The target is an HTH luxR-type domain-containing protein from Pseudomonadota.

Target sequence: MNDAFHVEPLSCREKEMLKSLFNGISNREIAGRLFVSENTVKFHLKNIYSKLGVGNRLQAINAARALRLID

Starting minibinder: DDAILDYLAKNGLDPNLAGMVLDIVDDVEENGETVEEVASDLREATLTFSPERIREMRRIARLIEEYAKKNPLSASKRKAIRVIVAALAAV

Predicted starting complex, target first:
């Protein structure tokens, strides 16, 4: 049975970042909370998008809801 | 982007929500998404948002568009801003 919602495992950091996206937290705010640059945040987000099979933050939020990857 | 955020903060807008709208504009500029694609994704992503929060997002987008009229921006950024304004109006 093909499961369209089967995704690569996210790291603990990646799950936290995805939860932040879901809660409407901007890249600038994520960078501040993690003490990294916005470019570093964008790099990690691109990895998350690839693992989820999506292309942007809105799609990632929608995938996280659909796949129940956040509480 | 500091200047845009300062401008939006002076209008009493939530700076985190403003930053989120700007992040979506950046995604649209990079990916070339259509109004229809963005509106569909926004409608789903904002299902739990209050009407007040949606109105604030629309206000943020309109103010970003006004800022863009007064400041040099690339053609692709201007197009992305127009897409976001239209998509939020459709939500």
């Amino acid at each position: 049975m093909n499961d369209a919602f089967h995704v690569e495992p996210l790291s603990c950091r990646e799950k936290e970042m995805l939860k932040s996206l879901f809660n409407g937290i901007s890249n600038r705010e994520i960078a501040g909370r993690l003490f990294v640059s916005e470019n570093t945040v964008k790099f990690h987000l691109k990895n998350i998008y690839s693992k989820l099979g999506v292309g942007n933050r809105l799609q990632a939020i929608n995938a996280a809801r659909a796949l129940r990857l956040i509480d | 982007d500091d200047a845009i955020l300062d401008y939006l903060a002076k209008n009493g807008l939530d700076p985190n929500l403003a930053g989120m709208v700007l992040d979506i504009v950046d995604d649209v500029e990079e990916n070339g998404e259509t109004v229809e694609e963005v509106a569909s994704d926004l409608r789903e992503a904002t299902l739990t948002f209050s009407p007040e929060r949606i109105r604030e997002m629309r206000r943020i987008a309109r103010l970003i568009e006004e800022y863009a009229k007064k400041n040099p921006l690339s053609a692709s950024k201007r197009k992305a801003i127009r897409v976001i304004v239209a998509a939020l109006a459709a939500v």

All structures and binding outcomes here are computed predictions, not measurements.

The first variant, Met20Gln, edits a residue on the binder's helix 2 that rests against target Gly24. It is worth a look, because it is predicted to improve binding. Gln20 keeps Gly24 and reaches target Arg57, while binder Leu47 and Thr48 pick up target Arg65 and Phe22. The broader contact probably helps, and this variant becomes the incumbent.

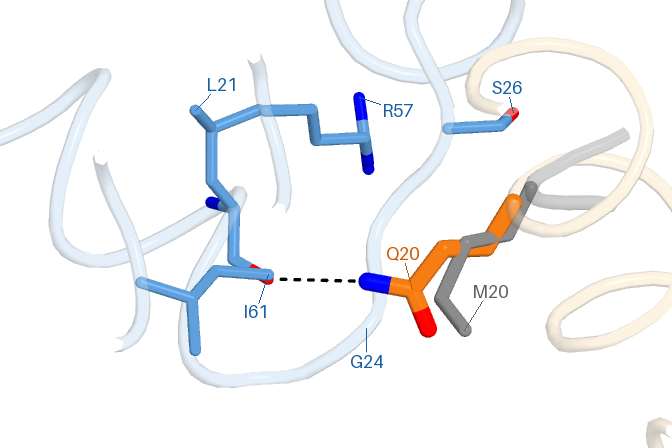
Met20Gln near target Gly24 and Arg57, with the old side chain gray, the new one orange and target residues blue. The close-ups each come from a single predicted structure, whose polar contacts are dashed; some don't hold up in repeat predictions, and the text doesn't count them.

Arg53Gln replaces a helix 4 arginine that grazes target Phe22 and Gly24. With this edit, the target is expected to find the binder a tighter partner. Gln53 makes no lasting contact, but binder Gln20 trades target Arg57 for Ile25 and Ser26. Removing the charge may let the binder settle against this loop. The edit is carried forward.

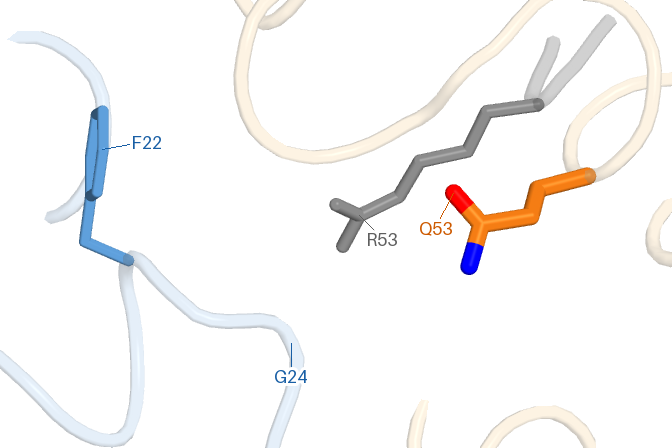
Arg53Gln near target Phe22 and Gly24.

Gln20Phe changes the glutamine that now lies along target Gly24, Ile25 and Ser26, hydrogen-bonding to the Gly24 backbone. It is probably indistinguishable from the incumbent in predicted binding. The ring touches target Gly24, Arg57 and Ile61, perhaps making up for the lost hydrogen bond. Gln20 stays.

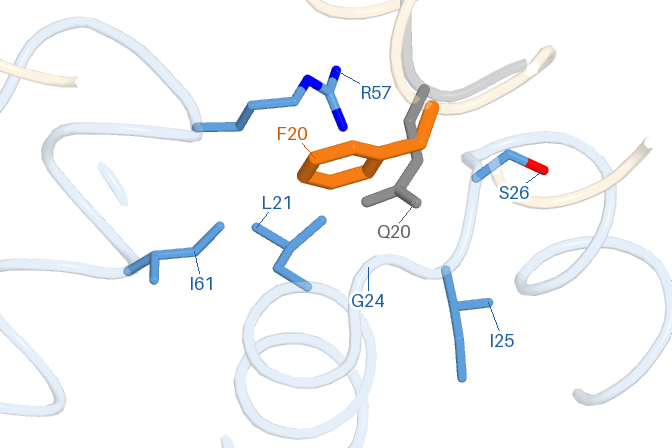
Gln20Phe near target Gly24, Arg57 and Ile61.

Leu47Lys alters a helix 3 leucine that sits against target Phe22 and Arg65. In predicted binding, it is a large step backward. The lysine only brushes Arg65, and neighbouring binder Thr48 also loses Phe22. This incumbent may depend on its hold on that aromatic ring.

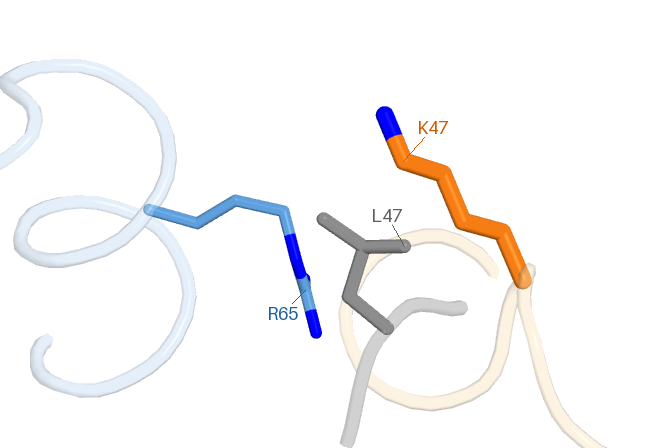
Leu47Lys near target Arg65, with the old binder laid onto the new pose.

Glu44Leu, also on helix 3, replaces a glutamate touching target Asn62. It renders the modelled binder less potent at binding. Leucine keeps that contact, but binder Asn16 loses its hydrogen bonds to target Gly24 and Ser26, suggesting an indirect cost.

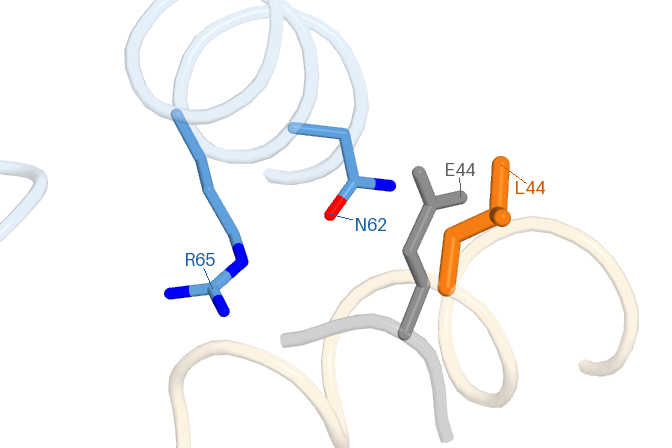
Glu44Leu near target Asn62 and Arg65.

Asp2Gln/Leu42Phe/Ala45Asn/Thr46Glu comes next. Binder Asp2 forms a salt bridge with target Arg28, Leu42 touches target Leu58, Ala45 skims target Ile61 and Asn62, and Thr46 has no steady partner. The change is predicted to hurt binding. Gln2 hydrogen-bonds to Arg28, Phe42 keeps Leu58, and Asn45 adds backbone hydrogen bonds with Leu58 and Asn62. The lost charge pair or added bulk could be responsible, but the edits cannot be separated.

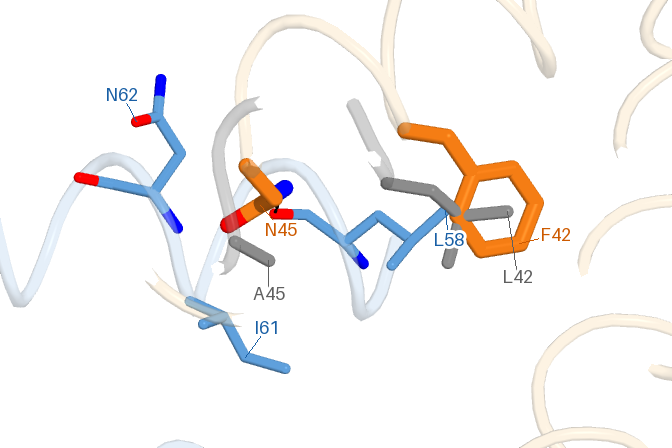
Ala45Asn and Leu42Phe near target Leu58, Ile61 and Asn62.

Ile84Val shortens a helix 5 residue with no steady target contact. It does not move predicted binding. Valine makes no contact either, so the missing methyl group probably matters little, and Ile84 stays.

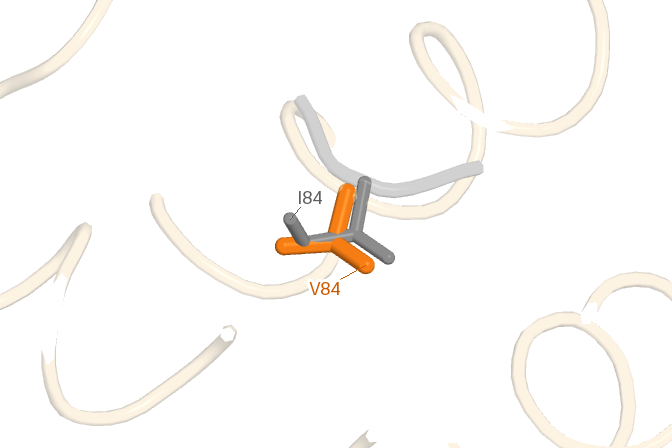
Ile84Val, with no target residue close enough to draw.

Ile54Met edits a helix 4 residue that likewise has no partner on the target. The target is expected to find this variant a looser partner. Met54 stays off the interface, yet binder Asn16 loses its hydrogen bonds to target Gly24 and Ser26. Altered packing within the binder is possible, though no direct contact explains the result.

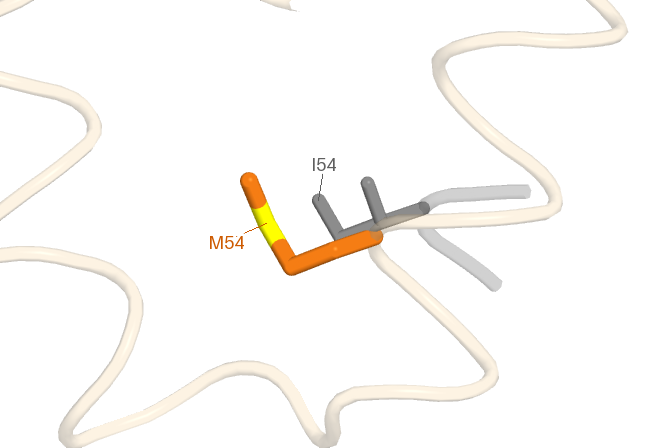
Ile54Met, with no target residue close enough to draw.

Ala45Val enlarges the helix 3 alanine that skims target Ile61 and Asn62. The prediction flags it as much looser than the incumbent. Val45 meets target Leu58 and makes a backbone hydrogen bond with Asn62, but binder Leu47 and Thr48 lose contacts with target Phe22. A branched side chain may nudge the helix out of place.

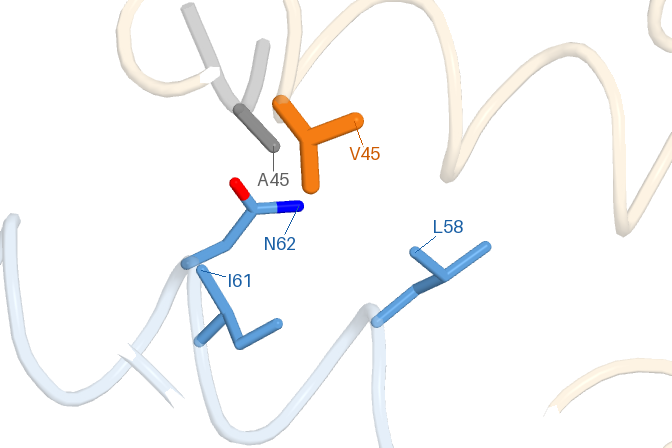
Ala45Val near target Leu58, Ile61 and Asn62.

Asp2Trp/Gln20Gly/Asn31Ser/Phe49Ile changes binder residues that respectively pair with target Arg28, cover Gly24 to Ser26, hydrogen-bond to the Gly55 backbone and touch Leu58. In modelled binding, it falls far behind the incumbent. Trp2 and Gly20 make only glancing contact, and Ser31 and Ile49 hold none. The combined losses probably explain the drop, with no single edit isolated.

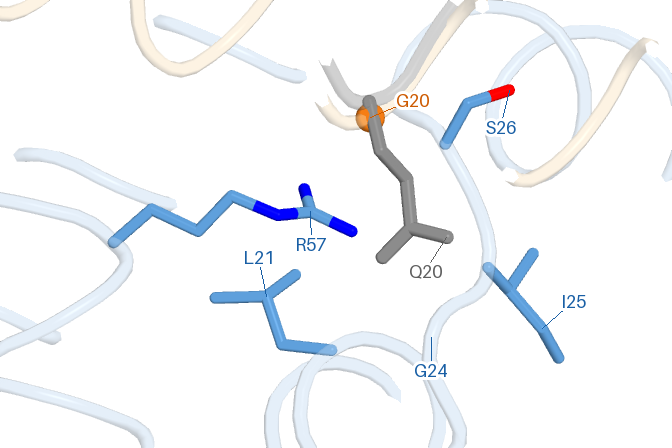
Gln20Gly near target Gly24, Ile25, Ser26 and Arg57.

Gln20Phe/Val28Ala/Gln53Phe/Leu88Phe pairs an edit to the glutamine covering target Gly24 to Ser26 with edits to three binder residues that lack steady contacts. It renders the binder more potent in predicted binding. Phe20 spans target Gly24, Ile25, Ser26, Arg57 and Ile61, and Phe53 joins it on Gly24, while Ala28 and Phe88 stay off the target. Binder Leu47 gives up target Phe22.

Glycine leaves its backbone exposed, which may suit flat aromatic rings. Gln20Phe alone was neutral, however, so the credit belongs to the combination, which becomes the incumbent.

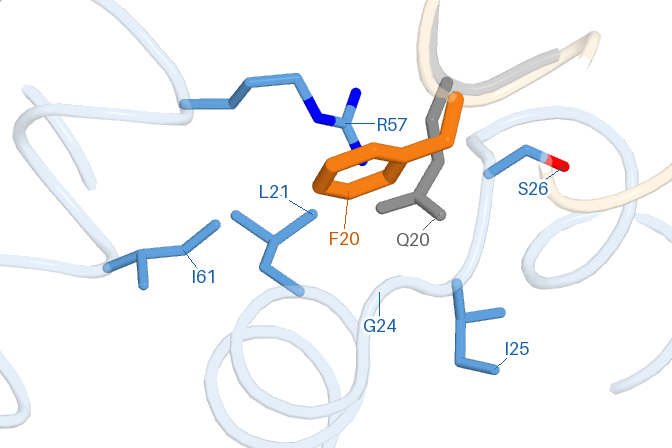
Gln20Phe near target Gly24, Ile25, Ser26, Arg57 and Ile61.

Glu44Leu returns on this new background, where the glutamate still touches target Asn62. The change is predicted to be neutral. Leucine keeps the contact, and binder Asn16 retains its hydrogen bonds, so the earlier penalty seems to depend on context. Glu44 stays.

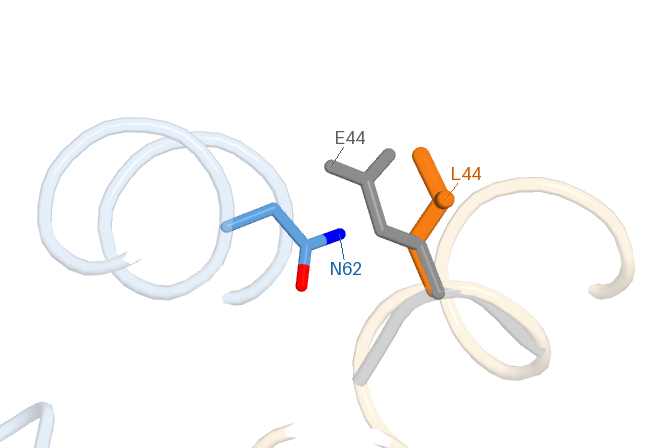
Glu44Leu near target Asn62.

Leu5Phe edits a helix 1 leucine lying against target Arg28. It leaves predicted binding about where it was. The ring meets the same arginine and apparently offers nothing more, so Leu5 stays.

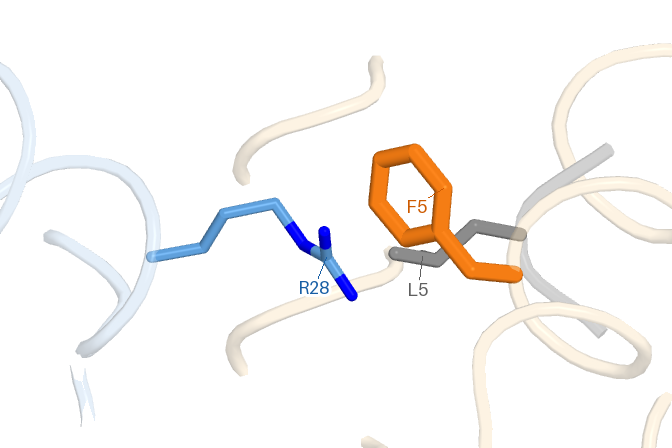
Leu5Phe near target Arg28.

Phe20Tyr adds a hydroxyl to the binder ring that spans target Gly24 to Ser26, Arg57 and Ile61. The target is expected to find it an essentially unchanged partner. Tyr20 hydrogen-bonds to the backbone of target Leu21 but gives up Ile61, and binder Phe49 leaves target Gly24. These changes may cancel, and Phe20 stays.

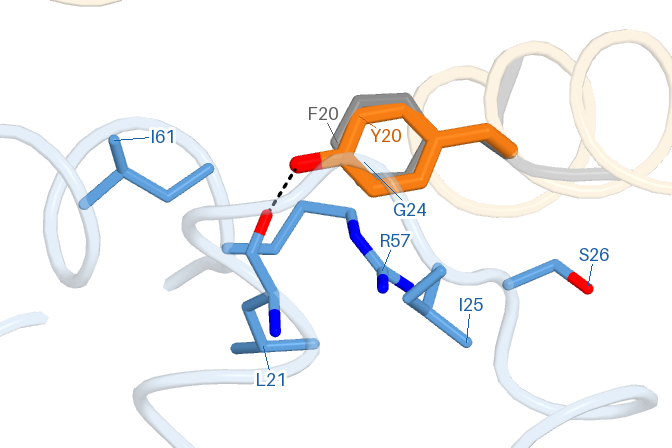
Phe20Tyr near target Leu21, Gly24 and Ile61.

Leu47Arg replaces the binder leucine that now touches only target Arg65. Its predicted binding is probably indistinguishable from the incumbent's. Arg47 lies against Arg65 and adds a backbone hydrogen bond, perhaps offsetting repulsion between the like charges. Leu47 stays.

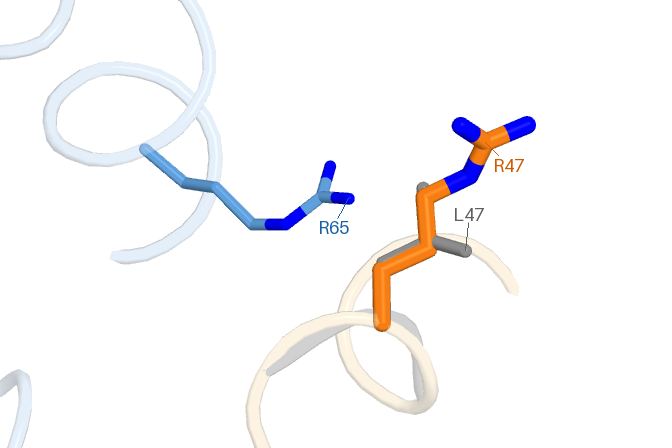
Leu47Arg near target Arg65.

Glu44Asp shortens the binder side chain touching target Asn62. In predicted binding, it is neither a gain nor a loss. Asp44 keeps the contact, which seems to need no particular length, and binder Asp41 adds a hydrogen bond to target Asn56. The incumbent stands.

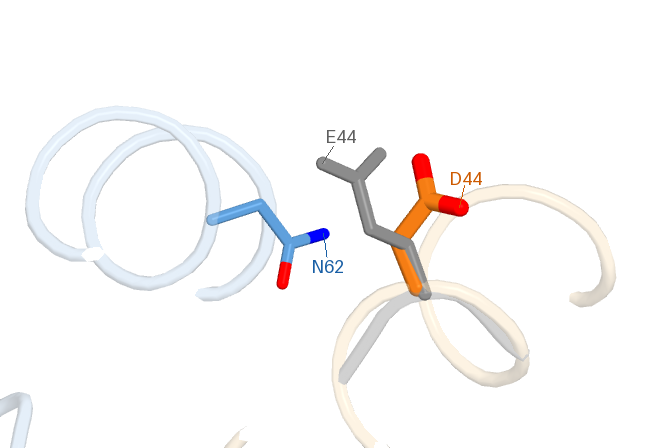
Glu44Asp near target Asn62.

Asp23Lys/Glu30Asn/Leu47Lys/Thr48Pro alters both helix 2 and helix 3. Binder Asp23 forms a salt bridge with target Arg57 and a hydrogen bond to the Asn27 backbone, Glu30 pairs with target Lys46, Leu47 touches target Arg65, and Thr48 touches target Phe22 and Ile61. The edits render the binder far less potent in predicted binding. No reliable bound arrangement emerges, so new contacts cannot be read. Removing two salt-bridging acids, placing lysine near arginine and putting proline in a helix are all plausible causes.

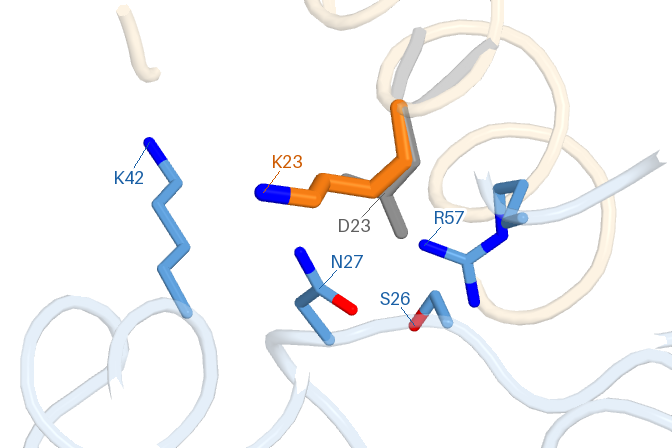
Asp23Lys near target Asn27 and Arg57, with the variant laid onto the earlier design's pose.

Ala18Ser/Leu47Lys/Glu56Asp/Ile84Val includes only one binder residue with a steady contact, Leu47 against target Arg65. The change is neutral for predicted binding. Lys47 keeps Arg65 and adds a backbone hydrogen bond, while the other new residues stay off the target. Lysine may be tolerated here because position 47 has no contact with target Phe22 left to lose, though the accompanying edits could contribute. The incumbent stands.

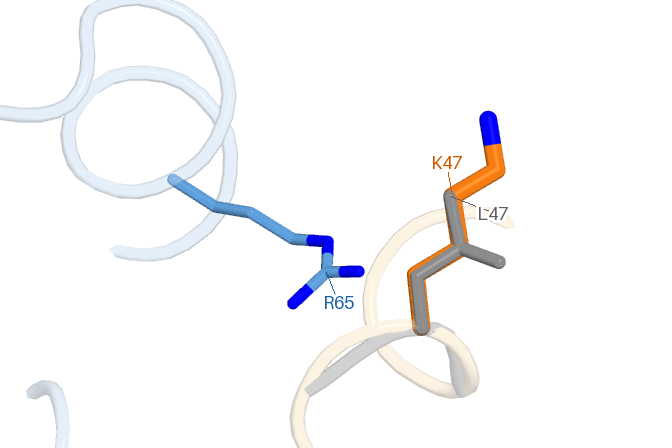
Leu47Lys near target Arg65.

The best design overall is the starting binder with Met20Phe/Val28Ala/Arg53Phe/Leu88Phe. It is predicted to bind far better than the start, with a confidently modelled interface.

Final sequence: DDAILDYLAKNGLDPNLAGFVLDIVDDAEENGETVEEVASDLREATLTFSPEFIREMRRIARLIEEYAKKNPLSASKRKAIRVIVAAFAAV

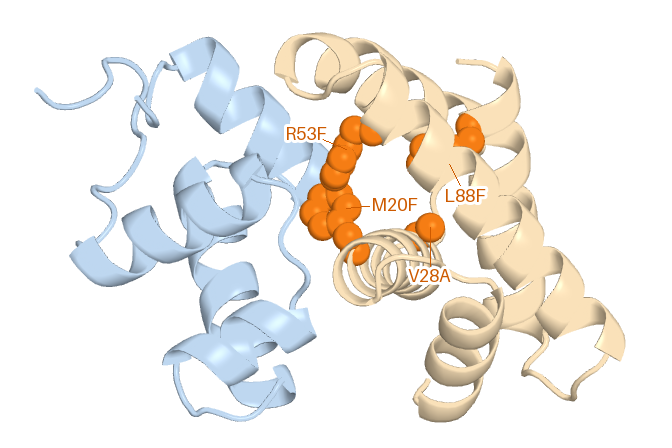
The final complex, with the target pale blue, the binder pale orange and side chains that differ from the start as orange spheres.

The predictions favor broad, uncharged cover of the target's Gly24 to Ser26 loop. Glutamine, phenylalanine or tyrosine serves at binder position 20, and the best design sets Phe20, Phe49 and Phe53 around target Gly24, with Asn16 hydrogen-bonding alongside. They also favor keeping binder Asp2, Asp23 and Glu30 opposite target Arg28, Arg57 and Lys46, although these acids were changed only alongside other edits. Nonpolar Ile24 and Leu42 on the binder cover target Leu58, while its polar Asp27, Asn31, Glu33 and Asp41 meet the stretch from target Gly55 to Gln59.

On helix 3, the predictions favor a small residue at position 45 and keeping Thr48 against target Phe22. Binder positions 5, 44 and 47 accept some variation in the final background, though edits at 44 and 47 were costly in an earlier one. They disfavor valine at 45, methionine at 54, and combinations that strip the salt bridges or disturb the binder's hold on the Gly24 loop.